The target is a metal-dependent transcriptional regulator from Archaea.

Target sequence: MLSMDLINLGLTEREMDTLLATKKLYGEGWPARVSTISKELNVRPPTVEEYIDSLISKGYIEKNAGVVRLTDMGLEVVRTIERNHRVIETFLYRMGMDKDLACKNAKIMQYHSTEEFINNLCNLLGHPSYCPHGREIPHDSECCSRPQTLEIVLKR

Starting binder: DFDYREFFEEQFEELGFDDPDQQEKLFDFLEQFIEALESGDRNELKDFFLDFIEFFIDFDDEDERRKLLDFLLVLARIMKDYFDSQ

Computed backbone of the complex, before any changes:
Amino acid sequence: MLSMDLINLGLTEREMDTLLATKKLYGEGWPARVSTISKELNVRPPTVEEYIDSLISKGYIEKNAGVVRLTDMGLEVVRTIERNHRVIETFLYRMGMDKDLACKNAKIMQYHSTEEFINNLCNLLGHPSYCPHGREIPHDSECCSRPQTLEIVLKR
Amino acid sequence: DFDYREFFEEQFEELGFDDPDQQEKLFDFLEQFIEALESGDRNELKDFFLDFIEFFIDFDDEDERRKLLDFLLVLARIMKDYFDSQ
């Protein structure tokens, strides 16, 4: 799906952070607003307004009477970011990073990963259902239903 | 008798790394990875991946980052095969 490689969407990291913050606020049972997103991101309200305006123009956010919500496309971007993060985090955790270090480094890579990379990494990991923090890893139905492929065998 | 350098020279061609300076840096990472893997010390593997991620984020070129992701995936597969064979 061409629109689901984050590197091809023309979004900045701060814009994607804004989408994640909006999703988090709704998950906590509150409408998202410039003020609550500002607090969540620790970013001044005028700067959040710029992010929101840009995201509206790109079709990822709608704003009505001061309330910000994700469009269906915005929700798909968030789902992709969450999958990228949690697959990478699980990999890094298994490599020896504790949970916090794995999360920090997954955050560095999450916006720069392709669908192909994440799906192949997910397959290599055995299609884990949960990240090290116990959060569900969003599944790709085509990836997560496939049998594992043969691995490269080191010559002895 | 496995020759990691010969194997990765083939991988560099398949991954599209044509710049000799870049290839040299990737060989430095490969040597670091092999040493970490063979040490049996998970902290050395952790340190390798931290160094690689720092290198990865320094790139501005989207196509070069994609190639680095492919390189990282090859390393991850080798590591899994290595530990599965122990």
């Amino acid at each position: 799906m061409l629109s689901m490689d984050l590197i091809n969407l023309g979004l900045t990291e701060r814009e994607m952070d804004t989408l994640l913050a909006t999703k988090k606020l709704y998950g906590e049972g509150w409408p998202a607003r410039v003020s609550t997103i500002s607090k969540e991101l620790n970013v001044r309200p005028p700067t959040v307004e710029e992010y929101i305006d840009s995201l509206i123009s790109k079709g990822y956010i709608e704003k009505n009477a001061g309330v910000v919500r994700l469009t269906d496309m915005g929700l798909e971007v968030v789902r992709t970011i969450e999958r990228n993060h949690r697959v990478i985090e699980t990999f890094l955790y298994r490599m020896g990073m504790d949970k916090d270090l794995a999360c920090k480094n997954a955050k560095i890579m999450q916006y720069h990963s392709t669908e192909e990379f994440i799906n192949n990494l997910c397959n290599l990991l055995g299609h884990p259902s949960y990240c090290p923090h116990g959060r569900e890893i969003p599944h790709d139905s085509e990836c997560c239903s496939r049998p594992q492929t043969l691995e490269i065998v080191l010559k002895r | 008798d496995f020759d990691y350098r010969e194997f990765f020279e083939e991988q560099f061609e398949e991954l599209g790394f044509d710049d000799p300076d870049q290839q040299e840096k990737l060989f430095d990472f490969l040597e670091q990875f092999i040493e970490a893997l063979e040490s049996g010390d998970r902290n050395e593997l952790k340190d390798f991946f931290l160094d690689f991620i720092e290198f990865f984020i320094d790139f501005d070129d989207e196509d070069e980052r994609r190639k680095l992701l492919d390189f990282l995936l090859v390393l991850a597969r080798i590591m899994k095969d290595y530990f599965d064979s122990q």

Every structure and binding outcome here is a computed prediction rather than a measurement.

## Step 1: Leu73 and Tyr82

What do the binder swaps Leu73→Ile and Tyr82→Leu do to affinity?

Prediction: They lower it sharply. Leu73 rests against the target's Phe117 and Asn120, while Tyr82 has no steady partner on the target. The variant cannot be placed with confidence. Isoleucine branches closer to the backbone and may fit less well, but either swap could be responsible. The starting design remains the current lead.

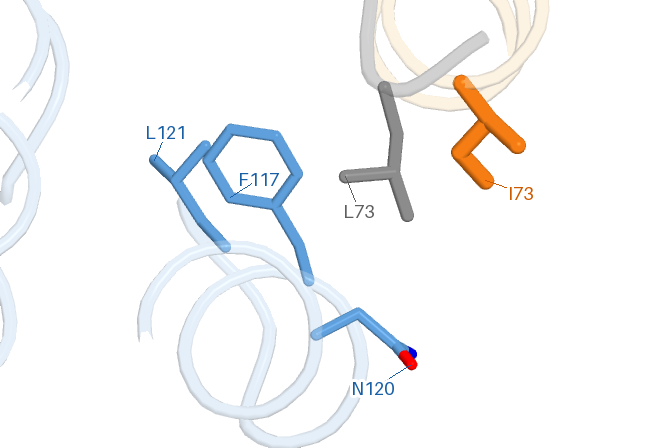
Leu73→Ile overlaid on the earlier pose, with the old side chain gray, the new one orange, and target Phe117, Asn120 and Leu121 blue. Dashes in these pictures mark polar contacts in a single prediction; only those that persist from model to model count as bonds in the text.

## Step 2: Lys46 and Leu50

True or false: Lys46→Arg with Leu50→Arg would boost affinity.

Prediction: False; affinity falls steeply. Lys46 lies against the target's Gly96 and Met97, and Leu50 against its Met97 and Leu101. With the arginines, no reliable binding pose emerges. Putting a charge on the greasy patch under Leu50 is a plausible cause.

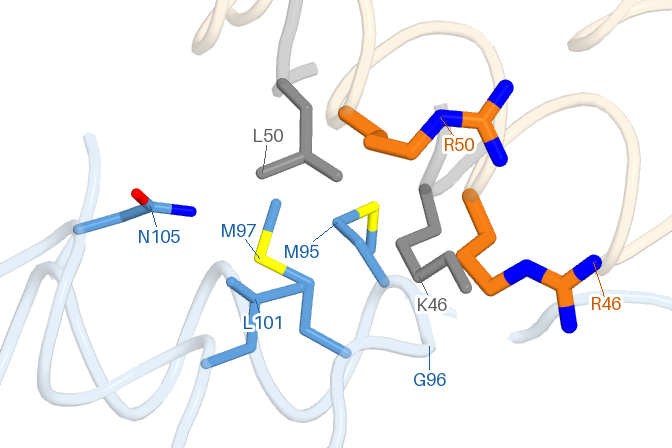
Lys46→Arg and Leu50→Arg near target Gly96, Met97 and Leu101.

## Step 3: Glu14 and Leu45

How do Glu14→Arg and Leu45→Phe affect the bound state?

Prediction: It is stabilised. Binder position 14 makes no lasting target contact either way, and Phe45 only grazes the target's Met95, as leucine does. Elsewhere, binder Ile57 gains contact with target His112, but the swapped residues' own contacts don't explain the gain. Both swaps join the current lead.

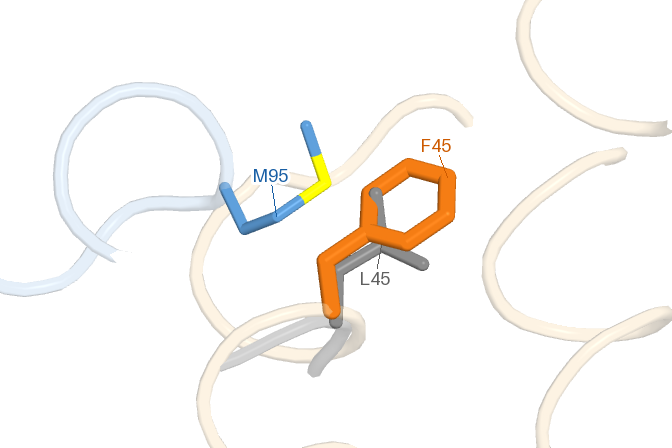
Leu45→Phe beside target Met95.

## Step 4: Ile53 and Val74

After Ile53→Asn and Val74→Trp, how does the binder compare with the current lead?

Prediction: It binds far worse. Ile53 nestles among the target's Leu92, Asn105, Ile108 and Met109, whereas Val74 merely brushes its Leu150 and Leu154. The variant finds no convincing pose. Polar asparagine probably suits that mostly hydrophobic pocket poorly, though the bulky tryptophan may also interfere.

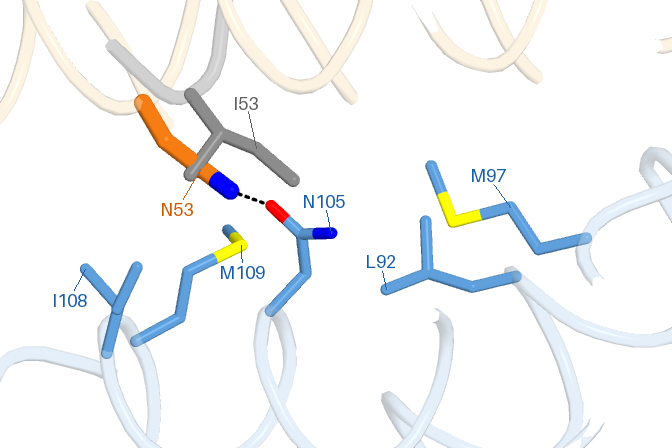
Ile53→Asn among target Leu92, Asn105, Ile108 and Met109.

## Step 5: Phe49 and Glu62

Suppose we introduce Phe49→Lys and Glu62→Gln. What happens to binding?

Prediction: It decreases greatly. In the current lead, Phe49 presses into the target's Phe91, Leu92 and Met95, and Glu62 hydrogen-bonds to its His112. Afterwards, the binder's placement is uncertain. Burying a charge among oily side chains is costly, which makes lysine the likelier culprit.

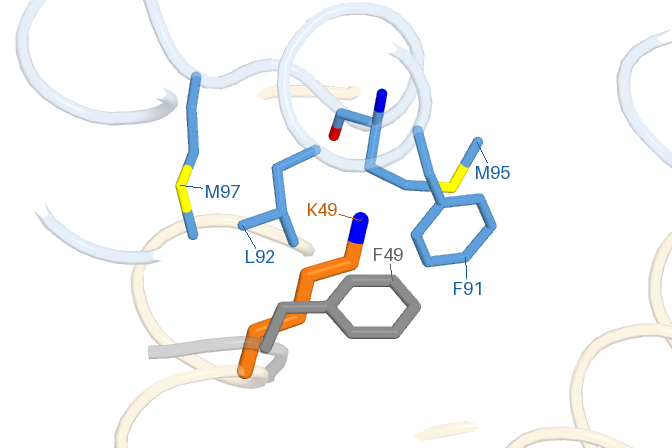
Phe49→Lys overlaid on the earlier pose, with target Phe91, Leu92 and Met95.

## Step 6: Leu69 and Asp81

What's the verdict on Leu69→His and Asp81→Leu?

Prediction: Unfavourable, with much weaker binding. Leu69 sits against the target's Ser113 and Phe117, while Asp81 has no consistent target contact. No dependable complex is modelled for the variant. Histidine's rigid ring may fit awkwardly, or losing Asp81 may affect the binder's own helix.

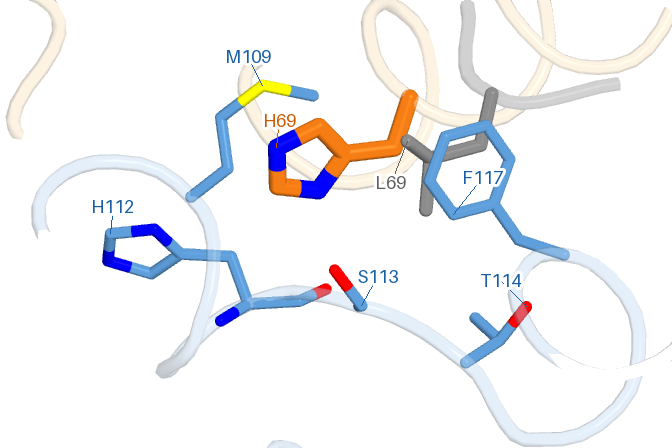
Leu69→His near target His112, Ser113, Thr114 and Phe117.

## Step 7: Arg66 and Arg77

What do Arg66→Asn and Arg77→Tyr do to affinity?

Prediction: Nothing meaningful; it holds about steady. Arg66 touches target Thr114 and forms a salt bridge with Glu116, whereas Asn66 only skims the target's Ile7 and Thr114. Tyr77 keeps arginine's contact with target Leu124 but loses Leu150, and binder Lys80 leaves Leu124. The salt bridge therefore looks dispensable. Neither swap is kept.

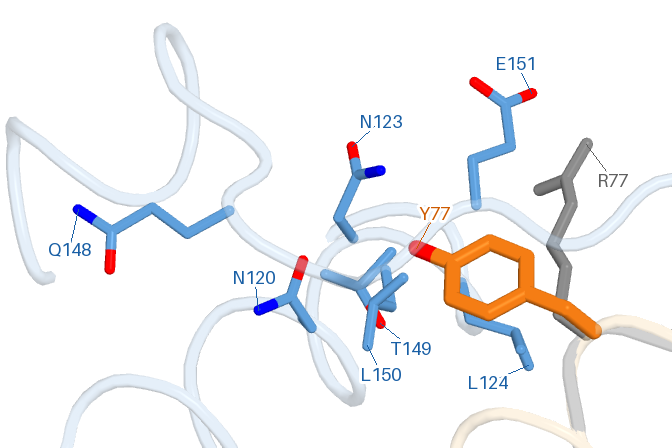
Arg77→Tyr near target Asn120, Leu124 and Leu150.

## Step 8: Leu50 and Glu62

True or false: Leu50→Tyr with Glu62→Asp would raise affinity.

Prediction: False; it drops a long way. Leu50 covers the target's Met97 and Leu101, and Glu62 reaches its His112 for a hydrogen bond. The variant has no trustworthy pose. Tyrosine may be too large for leucine's spot, or aspartate too short to keep the bond.

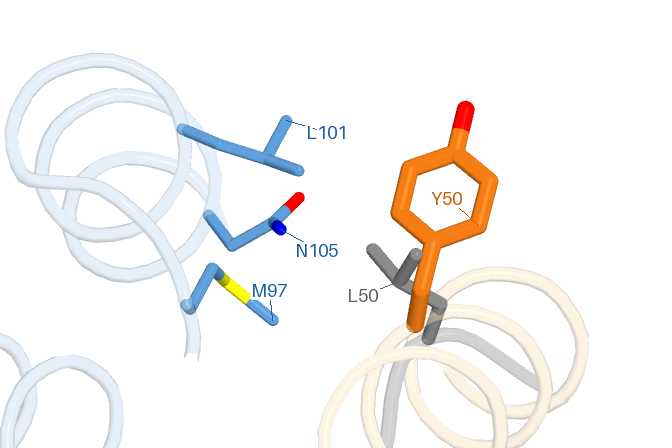
Leu50→Tyr beside target Met97, Leu101 and Asn105.

## Step 9: Ile78 and Lys80

How would you characterise the impact of Ile78→Val and Lys80→Gln on the bound state?

Prediction: It is strongly destabilised. Ile78 meets target Leu154 and Lys80 leans on target Leu124, but the variant cannot be positioned reliably. Both swaps remove hydrocarbon, since lysine has a long nonpolar stem beneath its charge. Thinner packing may contribute, though it hardly explains so large a loss.

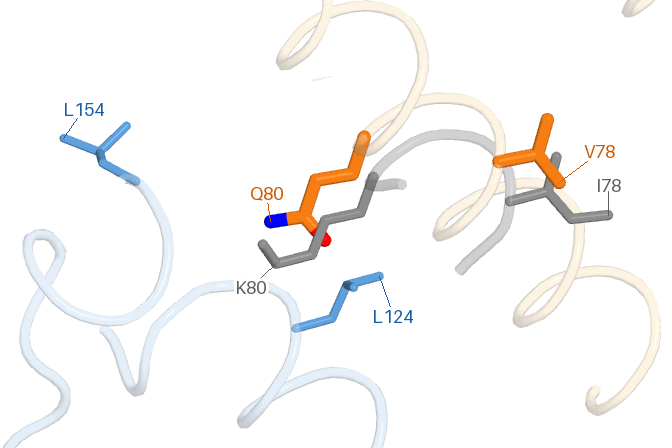
Lys80→Gln and Ile78→Val with target Leu124 and Leu154.

## Step 10: Leu69 and Ala76

Following Leu69→Asn and Ala76→Leu, how does the binder compare with the current lead?

Prediction: It binds better. Where Leu69 lies against the target's Ser113 and Phe117, Asn69 hydrogen-bonds to the backbone of its His112 and Thr114 and touches Ser113 and Thr114. A small amide suits a loop, where backbone groups are often free to pair. Ala76 contacts target Phe91, while the larger Leu76 meets the target's hydrophobic Phe117 and Leu121.

The pose shifts too. Binder Gly40 gains a backbone hydrogen bond with target Lys155, and Phe45 settles onto the target's Met95 and Leu154. The binder's Phe56, Ile57 and Leu73 lose touch with target Met109, His112 and Leu121, respectively. Neither swap can take sole credit, and both enter the current lead.

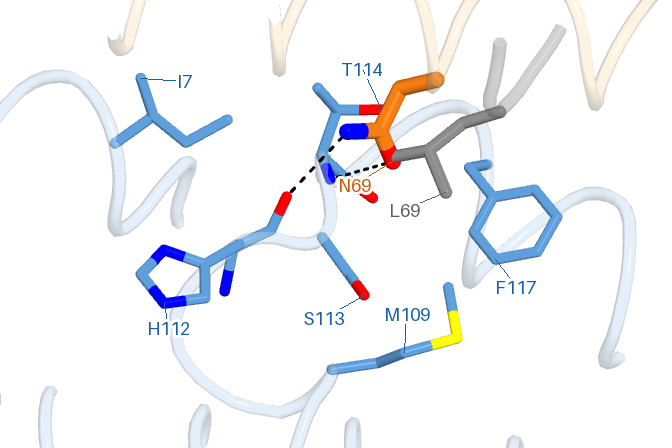
Leu69→Asn beside target His112, Ser113, Thr114 and Phe117.

## Step 11: Asn69 and Lys80

If we introduce Asn69→Tyr and Lys80→Ile, what happens to binding?

Prediction: It decreases sharply. Tyr69 trades asparagine's hydrogen bonds to target His112 and Thr114 for bonds to Ser113 and the Met109 backbone, and its ring lies against those residues, His112 and Phe117. Ile80 touches target Leu150 instead of Leu124. Binder Arg65 gains a salt bridge to target Glu13, while Arg66 loses its bond to target Asn8. The new contacts don't explain the loss, though asparagine's particular fit to the loop may matter.

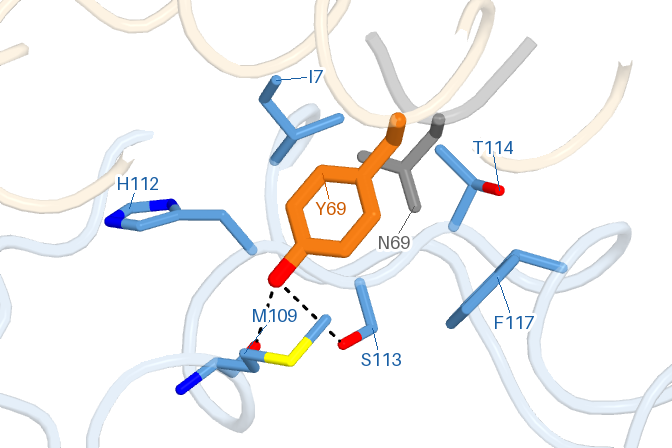
Asn69→Tyr with target Met109, His112, Ser113 and Phe117.

## Step 12: Phe56 and Phe83

What's the verdict on Phe56→Tyr and Phe83→Tyr?

Prediction: Strongly unfavourable, with weaker binding. Binder position 56 moves from target His112 to Met109, position 83 stays on the target's Leu150 and Ile152, and binder Lys80 slips off target Leu124. Each swap adds only a hydroxyl, which might be costly to bury without a partner. The contacts alone don't account for the size of the drop.

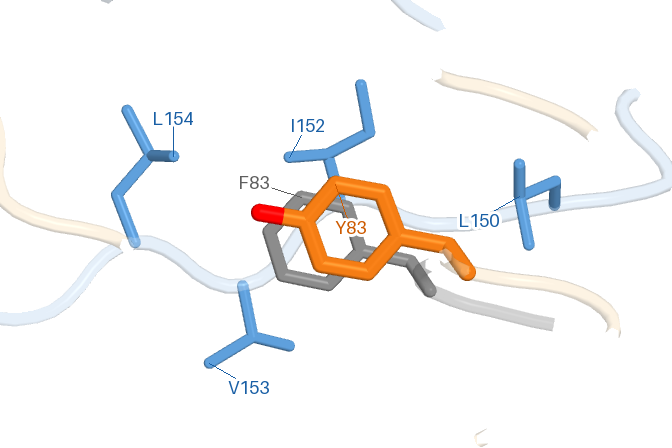
Phe83→Tyr near target Leu150 and Ile152.

## Step 13: Gly40 and Leu76

What do Gly40→Ala and Leu76→Lys do to affinity?

Prediction: They lower it drastically. Gly40, in a binder loop, pairs backbone to backbone with target Lys155, and Leu76 rests on the target's Phe117 and Leu121. No clear pose survives the swaps. Lysine would bring charge into a hydrophobic patch, and alanine may resist a loop shape that glycine allows.

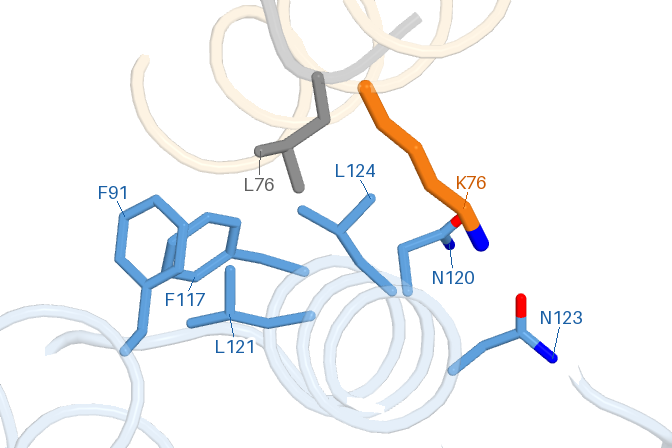
Leu76→Lys overlaid on the earlier pose, with target Phe91, Phe117, Leu121 and Leu124.

## Step 14: Leu50 and Ile53

True or false: Leu50→Asn with Ile53→Leu would boost affinity.

Prediction: False; it goes far down. Leu50 contacts the target's Met97 and Leu101, and Ile53 occupies the neighbouring pocket of Leu92, Asn105, Ile108 and Met109. The variant's binding mode is unresolved. Asparagine gives up hydrophobic surface, while leucine keeps it but changes shape, and either could spoil the fit.

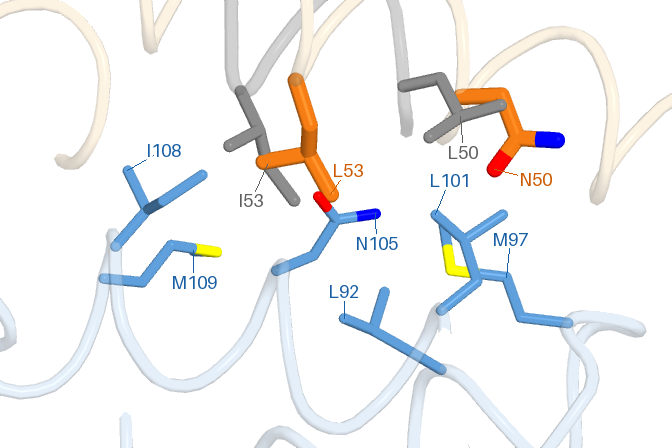
Ile53→Leu and Leu50→Asn with target Leu92, Met97, Leu101 and Ile108.

## Step 15: Phe49 and Asn69

What impact do Phe49→Ala and Asn69→Leu have on the bound state?

Prediction: It is greatly destabilised. Phe49 sits firmly on the target's Phe91, Leu92 and Met95, whereas Ala49 scarcely reaches its Leu92 and Met97. Leu69 returns to target Ser113 and Phe117, without asparagine's hydrogen bonds. Among other shifts, binder Leu76 moves from the target's Phe117 and Leu121 to Phe91 and Leu124. Both the missing ring and the lost bonds could contribute.

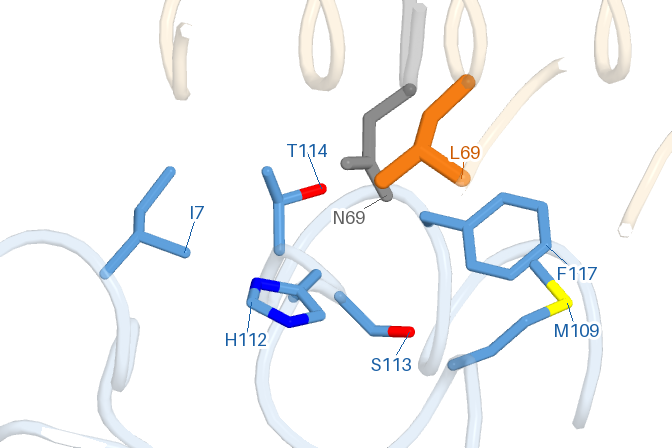
Asn69→Leu near target His112, Ser113, Thr114 and Phe117.

## Step 16: Ile53 and Arg66

With Ile53→Val and Arg66→Leu, how does the binder compare with the current lead?

Prediction: It binds much worse. In the current lead, Arg66 forms a salt bridge with target Asp5 and a hydrogen bond with Asn8, while Ile53 fills the pocket around target Leu92 and Ile108. The variant yields no credible pose. The smaller valine may leave a gap, or arginine's polar contacts may be missed.

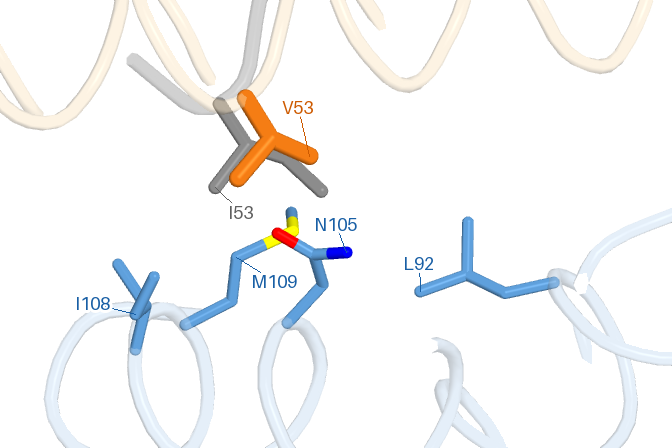
Ile53→Val among target Leu92, Asn105, Ile108 and Met109.

## Step 17: Arg66 and Met79

Say we introduce Arg66→Pro and Met79→Gln. What happens to binding?

Prediction: It decreases steeply. Arg66 engages the target's Asp5 and Asn8, and Met79 touches its Ile152. After the swaps, the binder has no well-defined placement. Proline lacks the backbone hydrogen that a helix relies on and may distort this one, while glutamine is a more polar partner for Ile152.

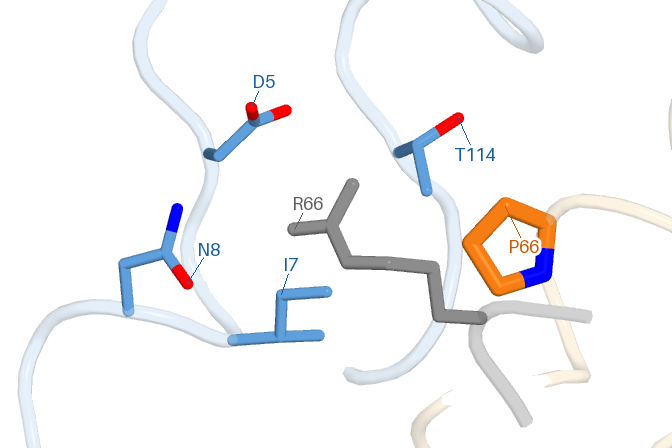
Arg66→Pro near target Asp5, Ile7, Asn8 and Thr114.

## Step 18: Ile57 and Arg66

What's the verdict on Ile57→Asp and Arg66→Leu?

Prediction: Favourable; binding improves. Asp57 touches target Ile108, just as isoleucine does. Leu66 exchanges arginine's polar bonds to the target's Asp5 and Asn8 for hydrophobic contact with its Ile7, and binder Phe56 regains target Met109. The added packing may help, though the credit cannot be divided, and both swaps are kept. Since Arg66→Leu also appears in step 16, Ile53→Val now looks the likelier cause of that loss.

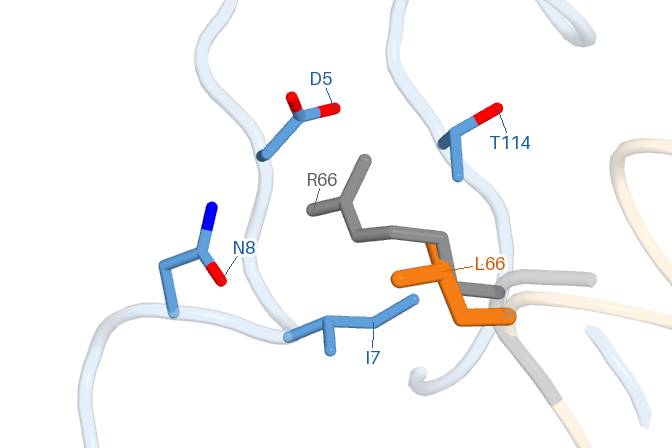
Arg66→Leu near target Asp5, Ile7, Asn8 and Thr114.

## The resulting design

The best design comes from step 18 and is predicted to bind far better than the start. It carries Glu14→Arg, Leu45→Phe, Ile57→Asp, Arg66→Leu, Leu69→Asn and Ala76→Leu.

Final binder: DFDYREFFEEQFERLGFDDPDQQEKLFDFLEQFIEALESGDRNEFKDFFLDFIEFFDDFDDEDERLKLNDFLLVLLRIMKDYFDSQ

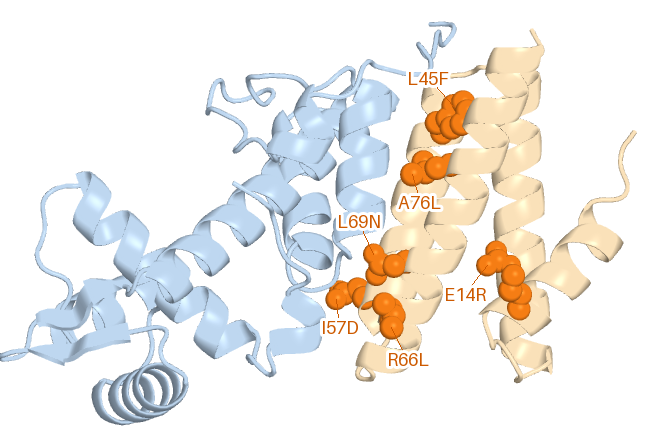
The whole final complex, with the target pale blue, the binder pale orange, and side chains that differ from the start as orange spheres.

## What this target wants

The predictions favour a largely hydrophobic face built from the binder's third and fourth helices. Because the swaps come in pairs, preferences at single positions are inferences.

On the third helix, they favour an aromatic Phe49 against the target's Phe91, Leu92 and Met95, an aliphatic Leu50 on its Met97 and Leu101, and Ile53 in the adjoining pocket. Shape seems to matter at position 53, where even the leucine and valine variants fare badly. On the fourth helix, they favour leucines at 73 and 76 around target Phe117, with Met79, Lys80 and Phe83 covering the target's Leu124, Leu150 and Ile152.

The favoured polar contacts centre on the target's loops. A compact Asn69, alongside Leu76, bonds to the backbone of target His112 and Thr114. Binder Glu62 and Arg65 also bond to His112, and Gly40 pairs with target Lys155. Binder position 66 appears not to need a salt bridge and accepts leucine against target Ile7.

The predictions argue against charged, polar or undersized side chains at binder positions 49, 50, 53 and 76, rings at 69, proline at 66, and tyrosines together at 56 and 83.